Q: The target is a PRC-barrel domain containing protein from Nocardioides.

Target sequence: MTTTHELVPLGTGELTLAEDQDDVRGMPVMDVRDHRVGEVEEILVDPEQRRARLLVVASGGVLGLAQHHRLVPVDAVSRVHGAVRLERSDLHVESGFDYDPEPPGPVDYRPVYSYFGYTPFWEDGYPDPYFLDRRWAR

Starting nanobody, numbered sequentially along the chain: QLQLVESGGGLVQAGGSLRLSCTASGSIYLAGWFRQGPGKEREFVAVITWSIDYPYYVDSVKGRFTISRDNAKNTLYLQMNSLKSEDTAVYYCAAVGGRLSPKFYWGKGTRVTVSS

This is the structural model for those sequences.
Amino acid sequence: MTTTHELVPLGTGELTLAEDQDDVRGMPVMDVRDHRVGEVEEILVDPEQRRARLLVVASGGVLGLAQHHRLVPVDAVSRVHGAVRLERSDLHVESGFDYDPEPPGPVDYRPVYSYFGYTPFWEDGYPDPYFLDRRWAR
Amino acid sequence: QLQLVESGGGLVQAGGSLRLSCTASGSIYLAGWFRQGPGKEREFVAVITWSIDYPYYVDSVKGRFTISRDNAKNTLYLQMNSLKSEDTAVYYCAAVGGRLSPKFYWGKGTRVTVSS
Repeated sequence: MTTTHELVPLGTGELTLAEDQDDVRGMPVMDVRDHRVGEVEEILVDPEQRRARLLVVASGGVLGLAQHHRLVPVDAVSRVHGAVRLERSDLHVESGFDYDPEPPGPVDYRPVYSYFGYTPFWEDGYPDPYFLDRRWAR
Repeated sequence: QLQLVESGGGLVQAGGSLRLSCTASGSIYLAGWFRQGPGKEREFVAVITWSIDYPYYVDSVKGRFTISRDNAKNTLYLQMNSLKSEDTAVYYCAAVGGRLSPKFYWGKGTRVTVSS
């Protein structure tokens, strides 16, 4: 049996995230040194478990000119507190793989995880990163 | 179709060194090495990005293995030092040719045997 690792955009439809996962779309994205990378434009979700797996980070450009949309595993998120902080540099993110909103066929996400040095979410022992904005958790 | 040809495998005594090479038939965006030991699943070893020249390693090889590239020859290397018996495996070169719809292409593998 061939196992698929499909992800779907969170979008505006009926798909919702699990309780330990906040919808961080629209938040600014900061790199490991607190330099602004861009913002979260979309979240790709494992629809079976309703867990966020990849962020679509919009960055670059002025007034949308030369803007690009990069795939970033949620594993790279070190903190969510009014912004999404990554444990990778802005250059690392900007040089990553592109988001294709209308792919011609099934997408292989292993290269995205390898590029950032993470275990893919479908492999045994995946840590399932905790993904909540803690602005008001007290 | 990206084709990958590995070389450099062989028999080496523990503590020794080997250098693996992998030549690609086309453009590389990301490339790396995976290995499959006897009775084990294929596991990640090392990867390097072509655009920013940034490597990642599995913890068990850090400090002993070095991944590098030669853009002019379109070739990927894995320098393996201080080899241990647990490094015995078939080593597979893997590479991605583009940023948009990424897909790993795989070489046929080269066998590395580390004897005591």

A: Every structure and outcome here is computed, and none is measured.

Q: Is the first round's substitution, R99->P in the binder, predicted to improve on the starting design?

A: No, it is a large step backward. Binder R99 lies against target R70, G96, F97 and D98, hydrogen-bonding to the backbone of G96 and pairing backbone to backbone with D98. The variant has no reliable pose. Proline lacks an amide hydrogen and restricts the backbone, which may spoil that pairing.

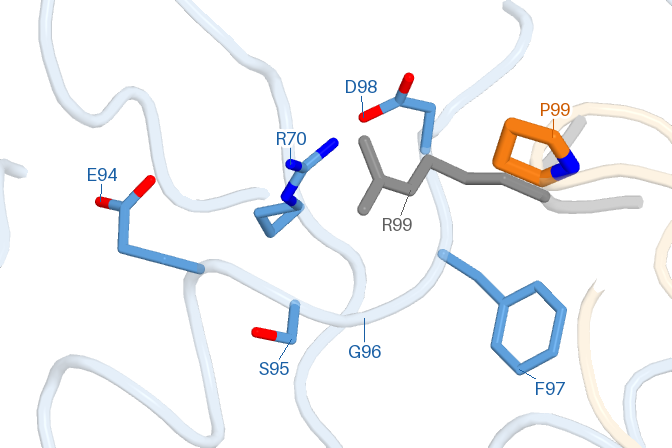
R99->P near target R70 and E94 to D98, with the old side chain gray, the new one orange and target residues blue. In every panel, a dashed line is a polar contact in that particular model; a bond that most other predictions lack is treated as absent in the text.

Q: Would R99->T with K103->Y disrupt binding?

A: Yes, predicted binding is severely disrupted, and the binder cannot be placed with confidence. Binder K103 only grazes target D108 and P111, so losing the well-connected arginine is the likelier cause, though this round does not separate the two.

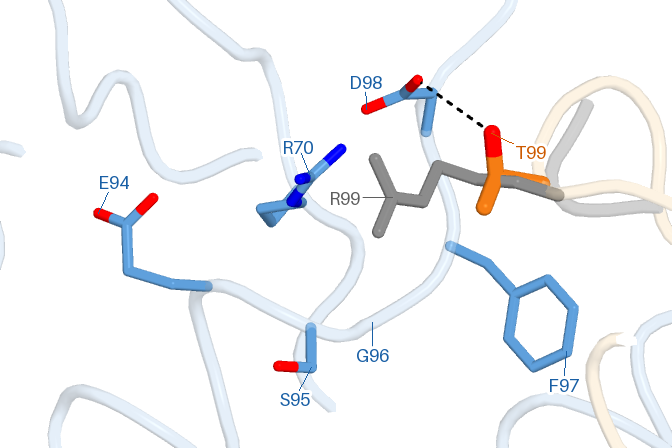
R99->T beside target R70, G96, F97 and D98.

Q: Should I expect Y54->F to leave binding intact, or change it?

A: Expect it to stay intact. Either ring rests on target H92, suggesting that the hydroxyl is dispensable here. Binder I52 loses its contact with that histidine at no evident cost. The starting sequence remains the working design.

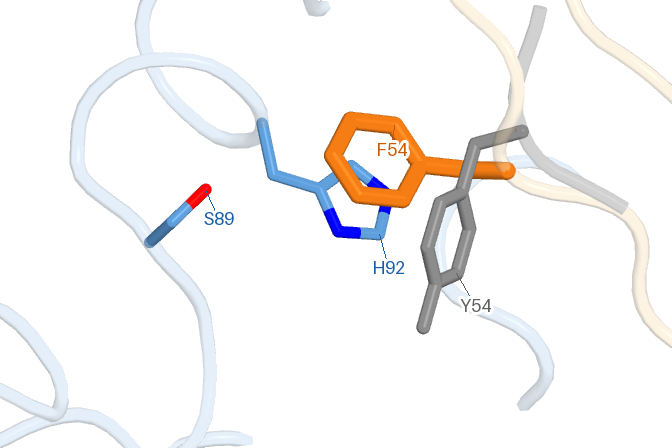
Y54->F with target S89 and H92.

Q: Should the G98->V variant bind worse than the working design?

A: No, it is predicted to bind about the same. Valine, like glycine, only brushes target F97. Next door, binder R99 gains contact with target S95 and a hydrogen bond to its backbone, while no longer packing against target R70. The substitution is not kept.

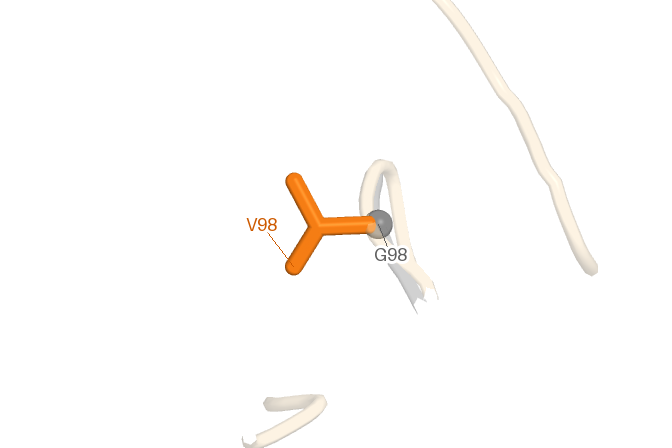
G98->V, with no target residue near enough to draw.

Q: How does S101->D alter recognition of the target?

A: Predicted recognition worsens sharply. Binder S101 lightly touches target D100 and P104, and the variant has no dependable pose. A new negative charge so near target D100 could cause repulsion, so even a marginal contact may limit which side chains fit.

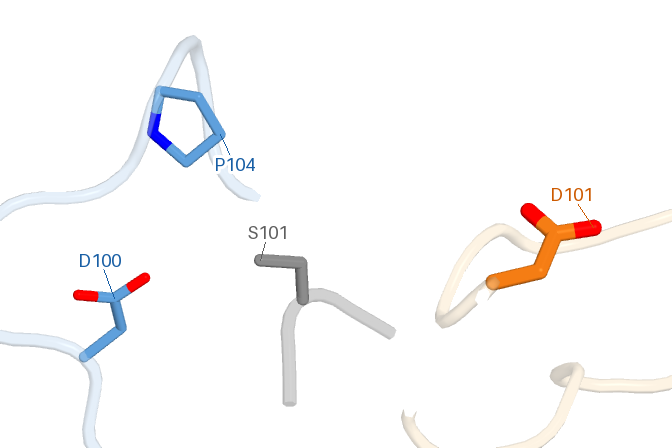
S101->D laid onto the earlier design's pose, near target D100 and P104.

Q: Is Y29->F predicted to be an improvement on the working design?

A: Yes, it is an improvement, and it is carried forward. The binder's tyrosine contacts target S95 and F97 and hydrogen-bonds to the S95 backbone. Phenylalanine gives up that bond and sits against target G96 and F97. A plain hydrophobic ring may suit this spot better, since a hydroxyl's hydrogen bond does not always repay the cost of shedding water.

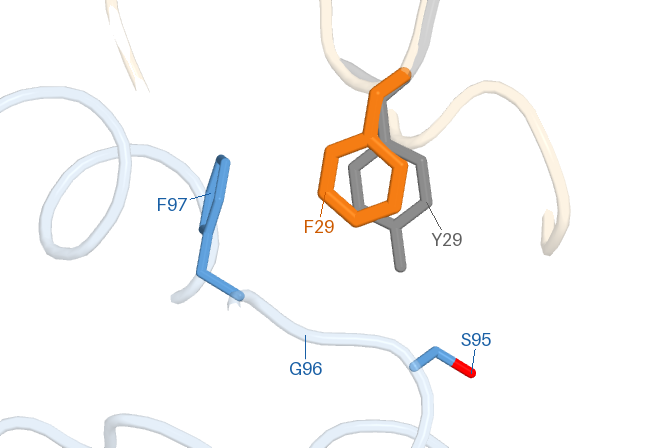
Y29->F with target S95, G96 and F97.

Q: Would T49->F together with R99->Y disrupt binding?

A: Yes, modelled binding suffers greatly. In the working design, binder T49 meets target Y115, while binder R99 contacts target R70, F97 and D98 and keeps its backbone bond to D98. No trustworthy pose emerges with the two aromatic rings. Either could crowd its site, and this round cannot divide the blame.

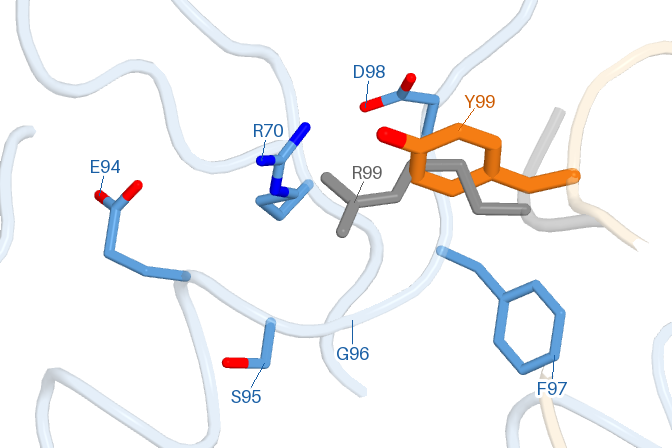
R99->Y overlaid on the earlier design's pose, with target R70, F97 and D98.

Q: Should I expect R99->G to preserve binding, or change it?

A: Expect a change, much for the worse, with no settled pose. Glycine can in principle still make the backbone bond to target D98. The arginine side chain therefore seems to matter, through its packing or by keeping the loop less flexible than glycine does.

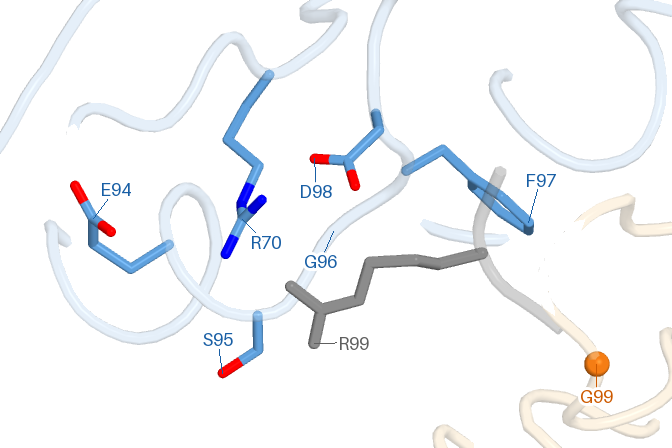
R99->G laid onto the earlier design's pose, near target R70, F97 and D98.

Q: Should a variant with V47->N and L100->N bind worse than the working design?

A: Yes, it is predicted to bind far worse, and its placement is uncertain. Binder V47 rests against target S114, and binder L100 against target D100. Polar amides in place of these hydrophobic side chains may weaken packing at the interface or within the nanobody. Neither substitution is isolated.

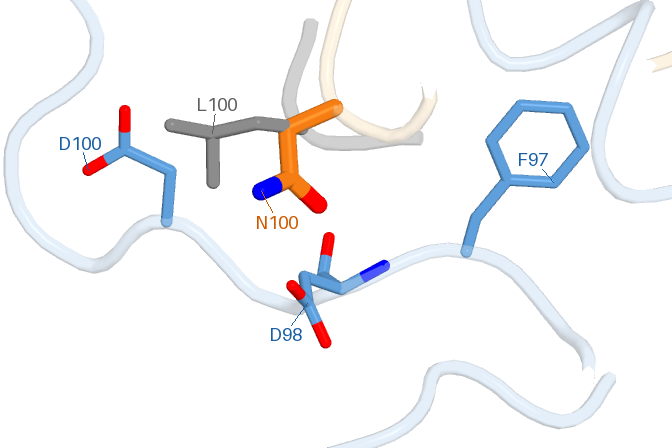
L100->N overlaid on the earlier design's pose, with target F97, D98 and D100.

Q: How does R99->Y on its own alter recognition?

A: Modelled recognition becomes far worse, again without a reliable pose. Tyrosine is thus enough to do the damage without T49->F. It removes the positive charge close to target R70, but a rigid ring apparently cannot replace arginine's long, flexible chain along target F97 and D98.

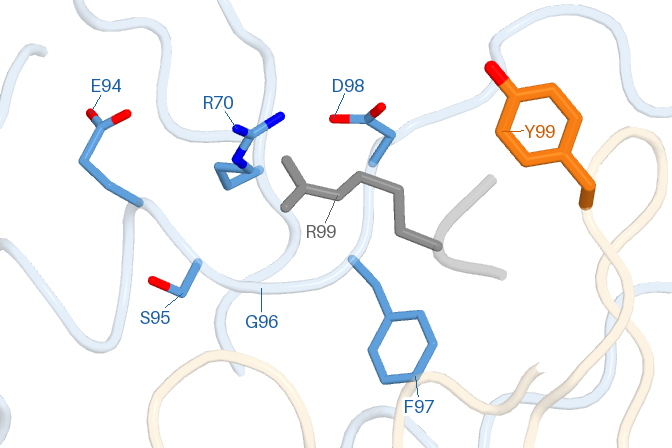
R99->Y laid onto the earlier design's pose, beside target R70 and E94 to D98.

Q: Is T49->N with R99->G predicted to be an improvement?

A: No, it is a major step backward, with no convincing pose. Glycine at binder position 99 is already very harmful alone, and asparagine at position 49, where threonine meets target Y115, does not rescue it. The asparagine's own effect remains unknown.

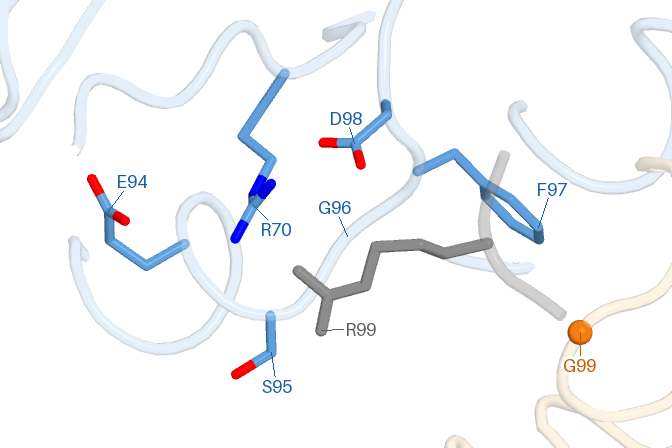
R99->G overlaid on the earlier design's pose, with target R70, G96, F97 and D98.

Q: Would P102->E disrupt binding?

A: Yes, predicted binding weakens. Binder P102 nestles against target F97, V107 and P111, whereas glutamate keeps only V107. Binder I52 also loses target H92, and binder L100 loses target D100, although binder R99 gains a hydrogen bond to the target S95 backbone. This nonpolar patch probably suits a compact ring better than a flexible, charged side chain.

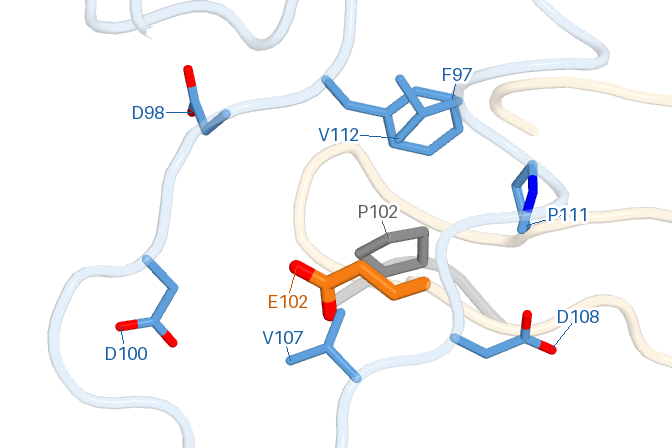
P102->E among target F97, V107, D108 and P111.

Q: Should I expect G98->S to leave binding intact, or change it?

A: Expect a change for the better, and serine joins the working design. It still only skims target F97, so its own contacts do not explain the gain. Elsewhere, binder F29 reaches target Y115, binder R99 loses target F97 but hydrogen-bonds to the target S95 backbone, and binder L100 shifts from target D100 to D98. Serine may favor a slightly different loop shape. The S95 bond alone is an unlikely explanation, since it also appears with G98->V and P102->E.

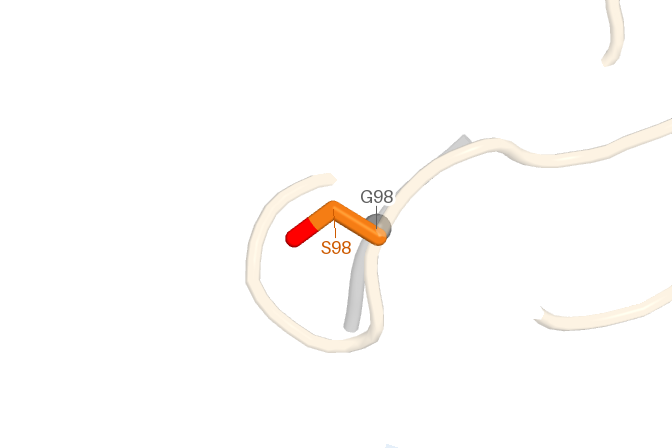
G98->S, with no target residue close enough to show.

Q: Should a variant with Y54->F and P55->T bind worse than the working design?

A: No, it is predicted to bind better, and both substitutions are kept. Binder F54 retains target H92 and adds F116 and G117, while binder position 55 has no steady target contact before or after. Binder R99 now packs against target S95. Binder Y56 loses its hydrogen bonds to target R88 and H92, along with its packing against R88.

Replacing proline might free the backbone to reposition the neighboring ring. But Y54->F alone is neutral in an earlier design that also differs at positions 29 and 98, so the credit stays with the pair.

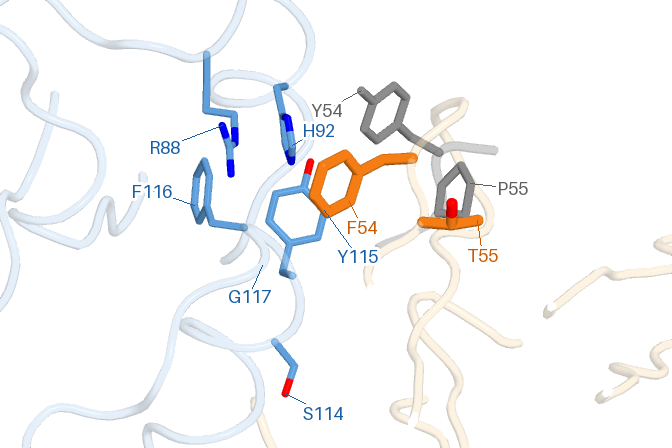
Y54->F and P55->T with target R88, H92, F116 and G117.

Q: How do S98->N and P102->G together alter recognition?

A: Predicted recognition worsens, so neither is kept. Binder N98, like serine, hardly reaches target F97. Binder G102 gives up proline's packing against target F97 and P111 and merely grazes D108 and P111. Binder R99 also loses its packing and hydrogen bond with target S95. The missing proline ring is a plausible cause, but asparagine may contribute.

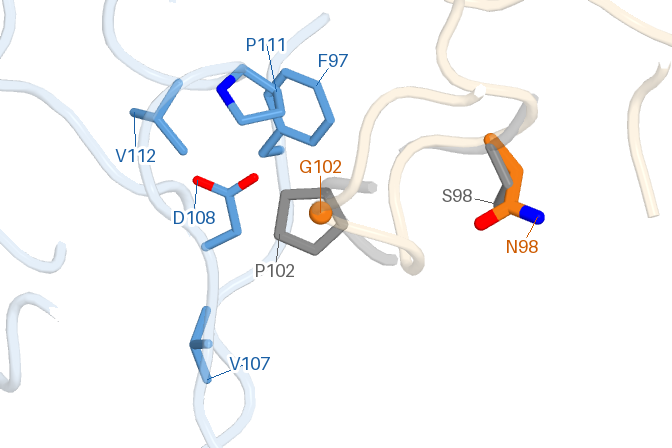
P102->G and S98->N near target F97, D108 and P111.

Q: Which design is best overall?

A: The one carrying Y29->F, Y54->F, P55->T and G98->S. It is predicted to bind far better than the start, and its interface is modelled with confidence.

Final sequence: QLQLVESGGGLVQAGGSLRLSCTASGSIFLAGWFRQGPGKEREFVAVITWSIDFTYYVDSVKGRFTISRDNAKNTLYLQMNSLKSEDTAVYYCAAVGSRLSPKFYWGKGTRVTVSS

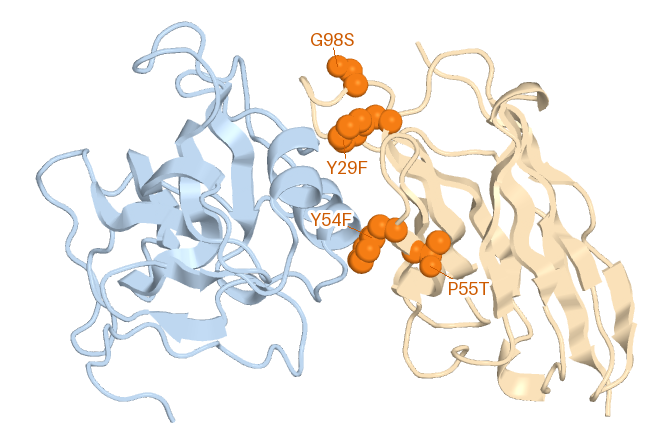
The whole final complex, with the target pale blue, the binder pale orange and side chains that differ from the start as orange spheres.

Q: What does this target want from a binder?

A: The predictions favor nonpolar cover over target F97, P111 and Y115, supplied by binder F29, L30, V96, P102 and F104. Phenylalanine is preferred to tyrosine at position 29, and proline to glutamate at 102. Binder I52 and F54 cover a second patch around target H92, with F54 favored in combination with T55.

They also favor arginine at binder position 99, despite the like charge of target R70. In the final model it hydrogen-bonds to the backbones of target E94, S95 and G96 and pairs backbone to backbone with target D98. Beside it, serine at binder position 98 does better than glycine.

The predictions argue against proline, glycine or tyrosine at binder position 99, and against acidic side chains at 101 or 102. Threonine at 99, glycine at 102 and asparagines at 47 and 100 also look risky, though that evidence comes only from paired substitutions.